Review of an antibody Fv against the Veg protein of Candidatus Limadaptatus

The starting design is an antibody Fv that meets the Veg protein with both chains. Its light chain covers a largely hydrophobic surface running from a helix to a strand and the proline-rich loop after it. Its heavy chain lies alongside and makes salt bridges. All structures and binding effects here come from computation, and none has been measured in a laboratory.

Target sequence, possibly one domain of the protein: MRDSGKSILETKDGVRRLKGVPLLVRIDSGRGKTTVVRGRVDGVFPAVFTLRLDNGEIRSFSYSDVHTRGVMFLPPDDDKT

Starting design: VH: EVQLVESGGGLIQPGGSLRLSCAASGLTDDYYSMHWVRQAPGKGLEWVSVLTYRGRIKYADSVKGRFTISRNNSKNTLYLQMNSLRAEDTAIYYCARYAPSSDGSWGQGTLVTVSS VL: DIQMTQSPSSVSASVGDRVTITCRASQGIDIWLAWYQQKPGKAPQLLIYAASLLQSGVPPRFSGSGSGTDFTLTITSLQPEDFASYYCQQYTYKGPRTFGGGTKVEIK

A model of the two together, with the target as the first chain:
């Protein structure tokens, strides 16, 4: 219990440091389905955080989604240059 | 889970060639980069090459023009063709899935010794 | 190319000690820094990515901090299994993904 709580707290702190950073975000939707989108962390709240995606969509996720790697943050690919 | 197994290492004379293989199993998606990283005996880690998830290839300057990374999608196998080998290429060669796009899986390594 | 300067090159410490390892990048890399642990005769294992996010299964005594050019790995209560070498790596997409020189942590 305490170790799990510490891991989530560390994850929350890590997500807070991502605010405003351009990202690729890999989202595992289950059933082997994976998507990659561009966006940035917008809001960081006690139980959830939000991503503002480049397509205008706002999505929310829990910190456990990051801890369990259902949501992964990647550096932007420079393939667009 | 992803498992990576390197093979193809051995003893070779300077100027010779070897092809390393990295067989991957447990892959569930295409959003990963594959790397070769080497470690000379008693030394630190040195990045060698990447094949990105979008198919881009990059090499360290020390191997550019001599090494070629490639893959066979039907066999889920990554290759490193090493030509014009030099003594300073002596190292354990690891393949790795790029950490931010995976669980940071590395193979066990395969030893390449370049000596006359 | 971005050079990574890692210090110290080695440290001797007792079980229960706090150990701090630093990396400095020669140019800004935002948060795109990873920390690896390597035990003798084994492949490296990822500890931390994006400067501060723990890899699944990594004990919470490990933490990372920093952004820009200055980064820190901290072990808050050193355990016998933490005897290993530690490497930072920058992984921006703009060039070679260079490693720091490594830090050998020895348990007294």
């Amino acid at each position: 219990m305490r170790d799990s709580g510490k891991s989530i707290l560390e994850t929350k702190d890590g997500v807070r440091r991502l605010k405003g950073v351009p990202l690729l975000v890999r989202i595992d939707s289950g059933r082997g389905k994976t998507t990659v989108v561009r966006g940035r962390v917008d809001g960081v709240f006690p139980a959830v955080f939000t991503l503002r995606l480049d397509n205008g969509e706002i999505r929310s996720f829990s910190y456990s989604d990051v801890h369990t790697r259902g949501v992964m943050f990647l550096p932007p690919d420079d393939d667009k240059t | 889970e992803v498992q990576l197994v390197e093979s193809g290492g051995g003893l070779i004379q300077p100027g010779g060639s070897l092809r390393l293989s990295c067989a991957a199993s447990g892959l569930t998606d295409d959003y990963y980069s594959m790397h070769w990283v080497r470690q000379a005996p008693g030394k630190g880690l040195e990045w060698v090459s990447v094949l990105t998830y979008r198919g881009r290839i990059k090499y360290a300057d020390s191997v550019k023009g001599r090494f070629t990374i490639s893959r066979n999608n039907s066999k889920n196998t990554l290759y490193l063709q090493m030509n014009s080998l030099r003594a300073e290429d002596t190292a354990i060669y690891y393949c790795a899935r790029y950490a931010p796009s995976s669980d940071g899986s590395w193979g066990q390594g395969t030893l390449v010794t370049v000596s006359s | 190319d971005i050079q990574m300067t890692q210090s110290p090159s080695s440290v001797s410490a007792s079980v229960g000690d706090r150990v701090t390892i630093t990396c400095r990048a020669s140019q800004g890399i935002d948060i795109w820094l990873a920390w690896y642990q390597q035990k003798p005769g084994k492949a490296p294992q990822l500890l931390i990515y994006a400067a501060s996010l723990l890899q699944s299964g990594v004990p919470p005594r490990f933490s990372g901090s920093g952004s820009g050019t200055d980064f820190t790995l901290t072990i808050t209560s050193l355990q016998p299994e933490d005897f290993a070498s530690y490497y930072c790596q920058q992984y921006t997409y703009k060039g070679p993904r260079t490693f720091g020189g490594g830090t050998k942590v020895e348990i007294k």

Numbering is sequential along each chain, and binder residues are labelled heavy or light. Light I31 rests on target L18, light L53 on target G14 and F73, and light W32 on target L23, L74, P75 and P76. Light Y91 and Y93 also meet target P75. Heavy D29 pairs with target R26, and heavy R56 with target D78 and D79. Each variant is compared with the baseline, the best design so far.

The first variant combines heavy T28Y with light W32E and is less likely to bind, by the model. It has no reliable placement on the target. Heavy T28 only grazes target G32, whereas light W32 covers a broad nonpolar patch. A charged glutamate on that patch is the likelier cause, although the mutations are not tested separately.

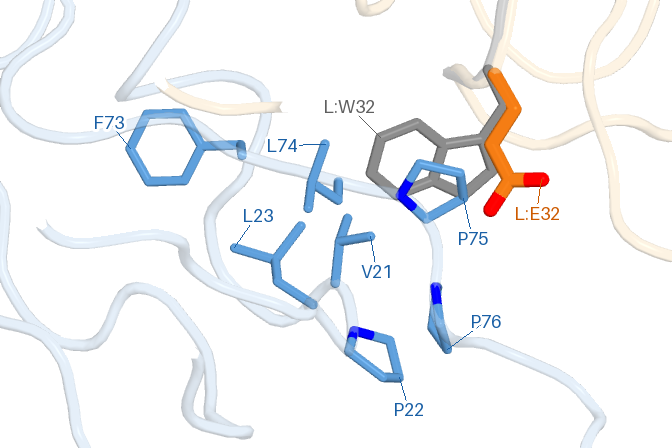
Light W32E, laid onto the earlier pose near target L23 and F73 to P76, with the old side chain gray, the new one orange and target residues blue. The close-ups each come from a single predicted structure, whose polar contacts are dashed; the text follows the consensus of the predictions, so the two can differ.

Heavy S101N, in CDR-H3, leaves predicted binding about the same. The serine brushes target R26, M72 and L74. The asparagine settles against M72, and heavy Y31 picks up target T34, but a polar amide probably gains little from a methionine. The baseline stays.

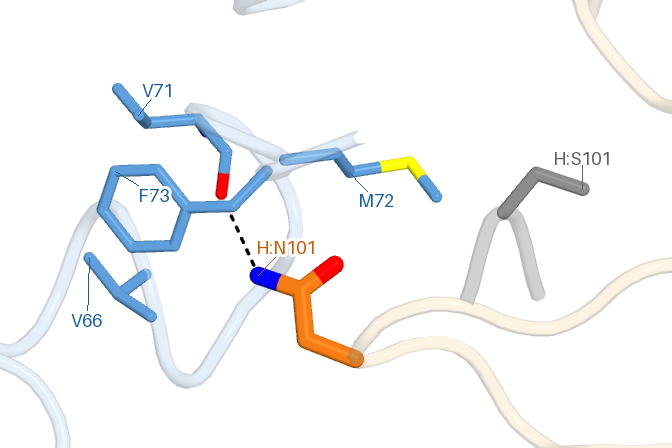
Heavy S101N near target M72 and F73, with the old binder laid onto the new pose.

With light I31V, in CDR-L1, the model finds the design far more likely to bind. The isoleucine contacts target L18, while the valine, one carbon smaller, contacts both L18 and V21. The shorter branch may let the loop seat more closely at the end of the target helix, though one added contact hardly explains so large a gain. This becomes the baseline.

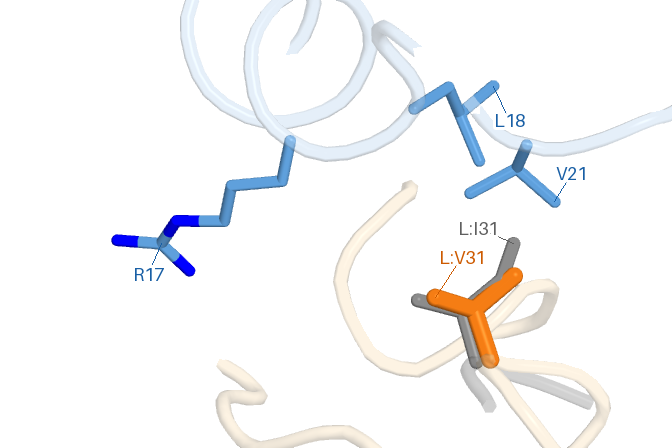
Light I31V beside target R17, L18 and V21.

Heavy A99G makes no real difference to the prediction. Neither residue at this CDR-H3 position holds a steady target contact, and the accompanying loss of contact between heavy S102 and target M72 carries no evident cost. The alanine stays.

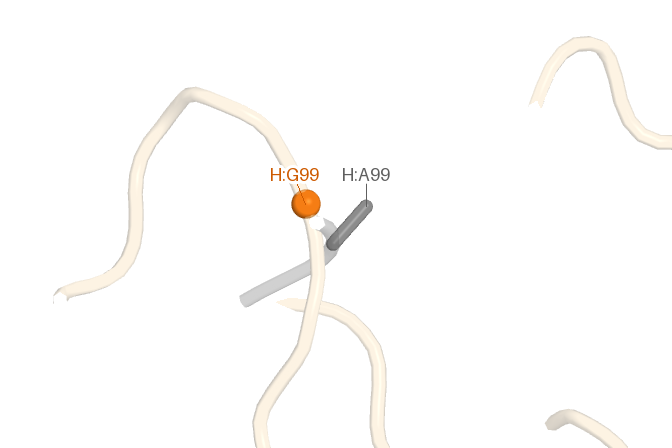
Heavy A99G, with no target residue near enough to draw.

Light L53F and L54F, made together in CDR-L2, give a design that is more likely to bind, by the model. Light F53 keeps the leucine's contacts with target G14 and F73 and adds V15, L18 and V66. A glycine leaves an open spot on a helix face, which should suit a flat ring. Light L54 only skims target E10, while light F54 lies against target S7. Elsewhere, light D30 gains target V21 and light Y49 gains target M72, while heavy Y31 leaves target R26 and heavy S102 loses M72 and its backbone hydrogen bond to target R69. The contacts point toward light F53, but the gain belongs to the pair, and both are carried forward.

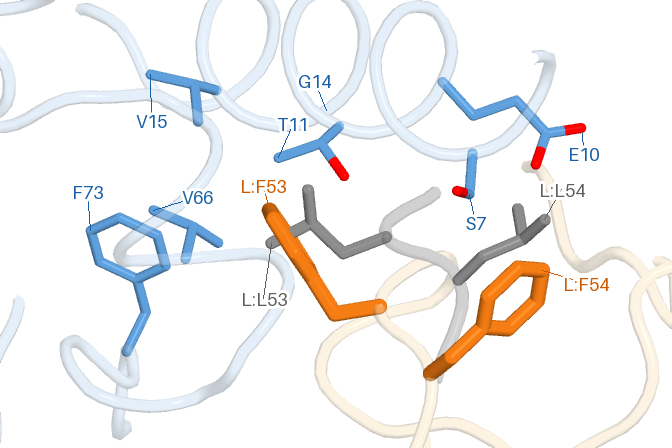
Light L53F and L54F near target S7, E10, G14, V15, V66 and F73.

After heavy R54Y, in CDR-H2, the design is about as likely to bind as before, by the model. The arginine lies against target D77 and forms a salt bridge with it. The tyrosine keeps the packing without the charge, and heavy Y98 loses target P75. The salt bridge appears dispensable, perhaps because water competes for it. The baseline is unchanged.

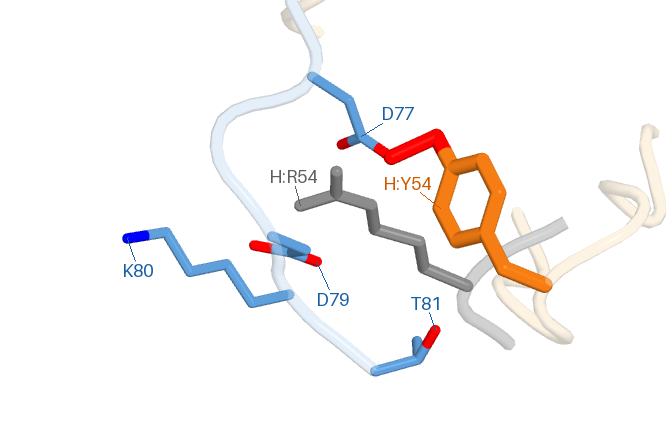
Heavy R54Y near target D77 and D79.

Predicted binding also holds level with heavy S102H. The histidine turns the serine's glancing contact with target R26 into firmer packing. Meanwhile heavy R54 comes near the like-charged target R38, and light F54 leaves target S7. These small changes may cancel, and the mutation is not kept.

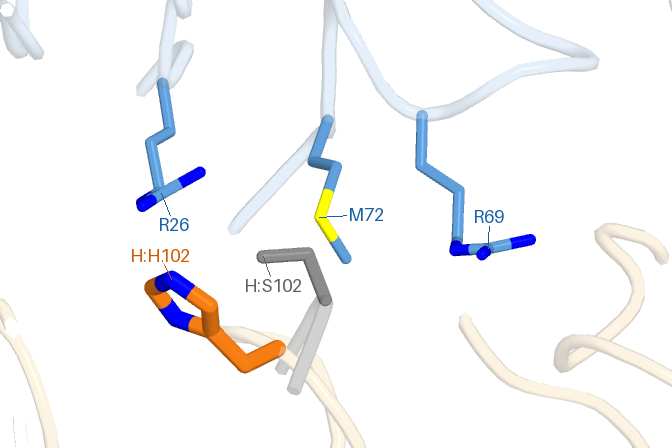
Heavy S102H among target R26, R69 and M72.

Combining heavy R54Y with heavy A99G leaves the model's verdict essentially unchanged. The tyrosine trades the salt bridge to target D77 for packing on D77 and D79, the glycine again has no steady partner, and light F54 loses target S7. The pair behaves as each mutation does alone, and neither is retained.

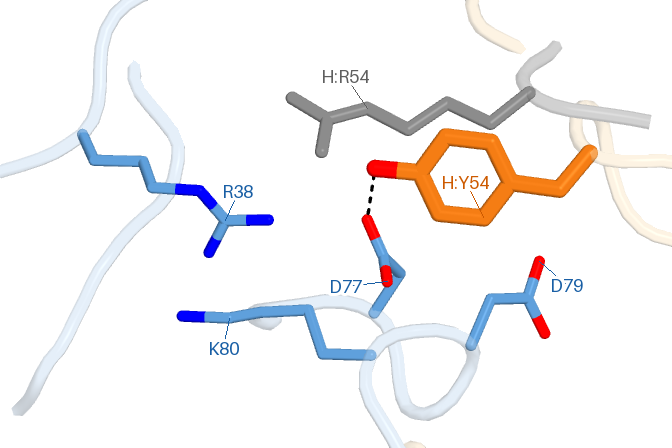
Heavy R54Y near target R38, D77 and D79.

Light Y91L, in CDR-L3, makes the design more likely to bind in the model. The tyrosine presses on target P75, which the leucine only just reaches. Heavy T52 now packs against target D77 and hydrogen bonds to it, while light F54 loses target S7. Removing bulk may allow the target's acidic loop to settle against the heavy chain. This variant is the new baseline.

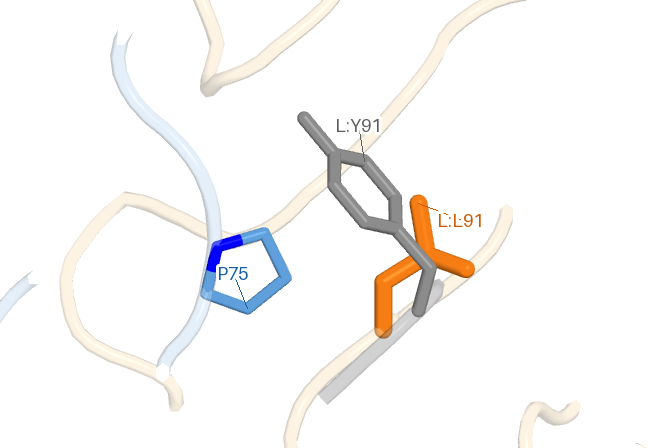
Light Y91L beside target P75.

Heavy A99F with light V31I is less likely to bind, by the model. The alanine lightly touches target M72 and L74, whereas the phenylalanine meets target R26. Light residue 31 contacts target L18 either way. Light Y49 loses target M72, and heavy R54 approaches target R38. Since the variant undoes the earlier gain from valine, the isoleucine is a reasonable suspect, and the phenylalanine's own effect is unknown. Both are dropped.

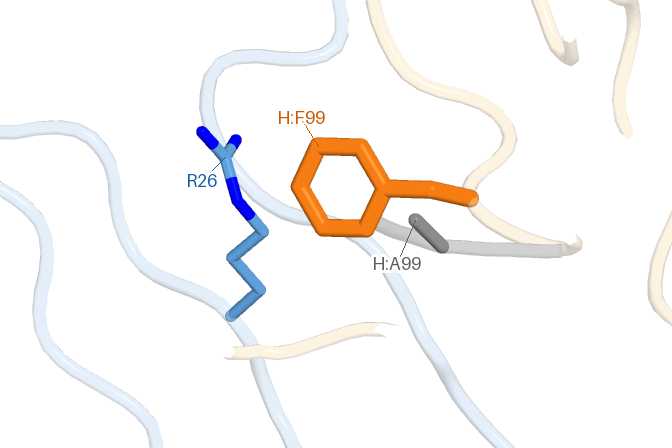
Heavy A99F next to target R26.

The model rates light D30P with light Y49H as less likely to bind. Light D30 packs against target V21, which the proline scarcely reaches. Light Y49, a framework residue, lies on target M72, while the histidine merely brushes target F73. Heavy Y53 gains target D77, but thinner coverage of the hydrophobic surface plausibly outweighs that. The loss cannot be assigned to either mutation, and the baseline stands.

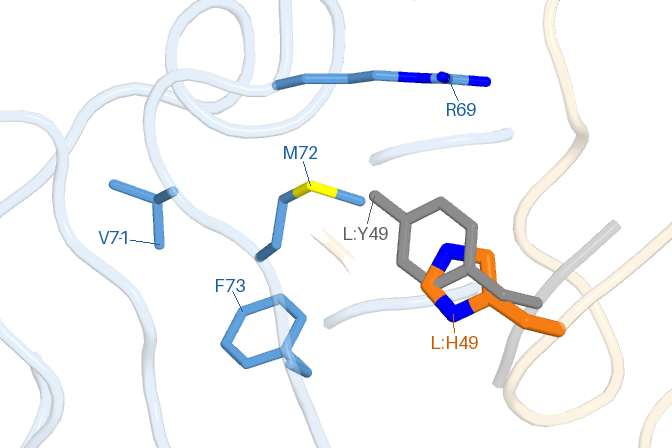
Light Y49H near target R69, M72 and F73.

Heavy R54Y, now on the baseline containing light L91, produces no appreciable change in predicted binding. Here the arginine packs on target D77 and pairs with D79. The tyrosine contacts target L24, R38 and D77 and makes a backbone hydrogen bond with D77, while heavy Y53 moves from target L24 to V36. The extra contacts seem only to replace what is lost, so the arginine remains.

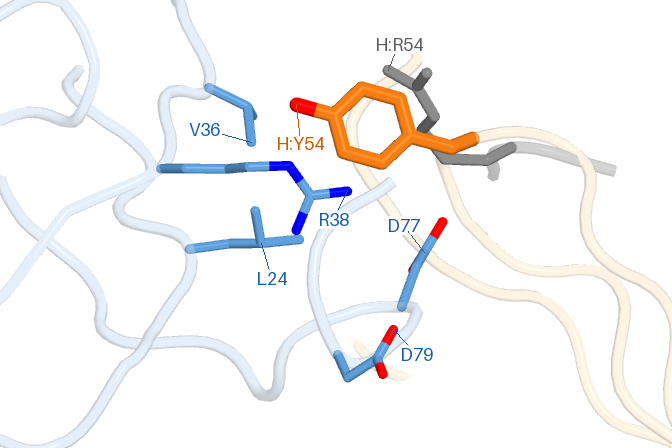
Heavy R54Y among target L24, V36, R38, D77 and D79.

With heavy D29N, in CDR-H1, the design is neither more nor less likely to bind, by the model. The salt bridge to target R26 disappears, and the asparagine finds no steady partner. Heavy Y32 packs against R26 instead and may compensate. Light Y49 also loses target M72, and heavy R54 nears target R38, without a net penalty. The baseline keeps its aspartate.

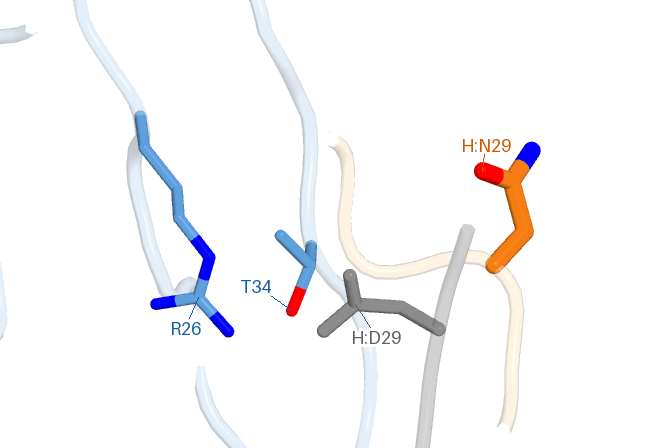
Heavy D29N near target R26 and T34.

Light W32Y together with light L91Y is far less likely to bind, by the model, and no dependable pose emerges. In the baseline, light W32 spans target V21, L23 and F73 through P76, while light L91 just touches P75. Earlier designs dock with light Y91, so that reversion alone seems unlikely to explain the collapse. The smaller, more polar tyrosine probably cannot cover the tryptophan's patch, though this is not isolated. Neither mutation is kept.

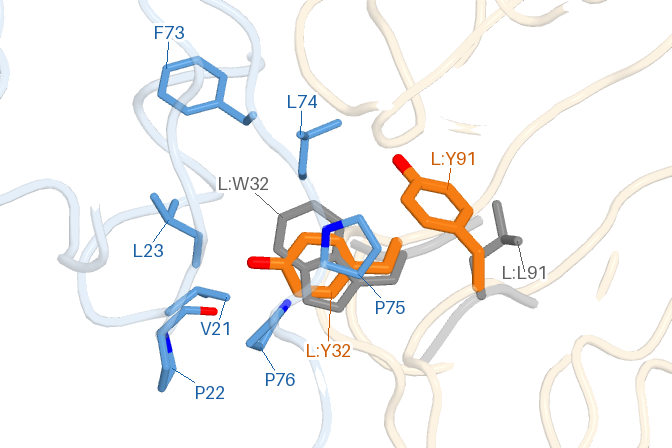
Light W32Y and L91Y, laid onto the earlier pose near target V21, L23 and F73 to P76.

Light S52P, in CDR-L2, leaves the design much less likely to bind in the model. The serine skims target G14 and R17. The proline packs against G14, but the pose shifts: light V31 loses target L18, light Y49 loses target M72, and light F53 loses target V15. Heavy Y53 gains target V36. Proline restricts the backbone and removes an amide hydrogen, so it may distort the loop or wedge it off the helix. The baseline stays.

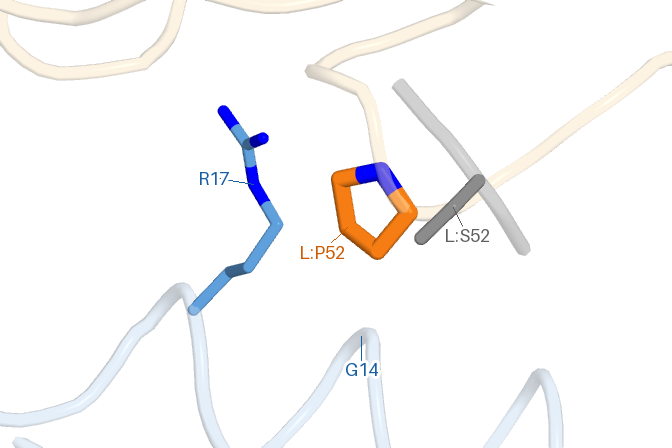
Light S52P beside target G14 and R17.

The best design overall carries light I31V, L53F, L54F and Y91L, with the heavy chain unchanged. By the model it is far more likely to bind than the starting design, and its interface is predicted with confidence.

Final design: VH: EVQLVESGGGLIQPGGSLRLSCAASGLTDDYYSMHWVRQAPGKGLEWVSVLTYRGRIKYADSVKGRFTISRNNSKNTLYLQMNSLRAEDTAIYYCARYAPSSDGSWGQGTLVTVSS VL: DIQMTQSPSSVSASVGDRVTITCRASQGIDVWLAWYQQKPGKAPQLLIYAASFFQSGVPPRFSGSGSGTDFTLTITSLQPEDFASYYCQQLTYKGPRTFGGGTKVEIK

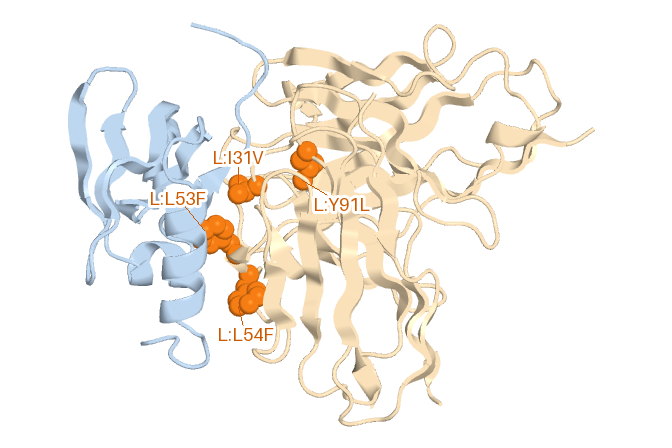
The final complex, with the target pale blue, the binder pale orange and the side chains that differ from the start as orange spheres.

The predictions favor a binder that covers this target's hydrophobic surface with closely fitted side chains. That means tryptophan at light 32 over target V21, L23 and F73 to P76, and a compact valine at light 31 against target L18. It also means the phenylalanine pair at light 53 and 54, the first spanning target G14, V15, L18, V66 and F73, and the second making a backbone hydrogen bond with target R69. Leucine is preferred to tyrosine at light 91, where it comes with a hydrogen bond from heavy T52 to target D77. The heavy-chain positions around target R26 and the acidic loop look more tolerant: the salt bridges from heavy 29 and 54 can each be given up, and added packing there brings no predicted gain. The predictions argue against proline at light 52 and, on the evidence of paired mutations only, against replacing light W32 or changing light D30 and Y49 together.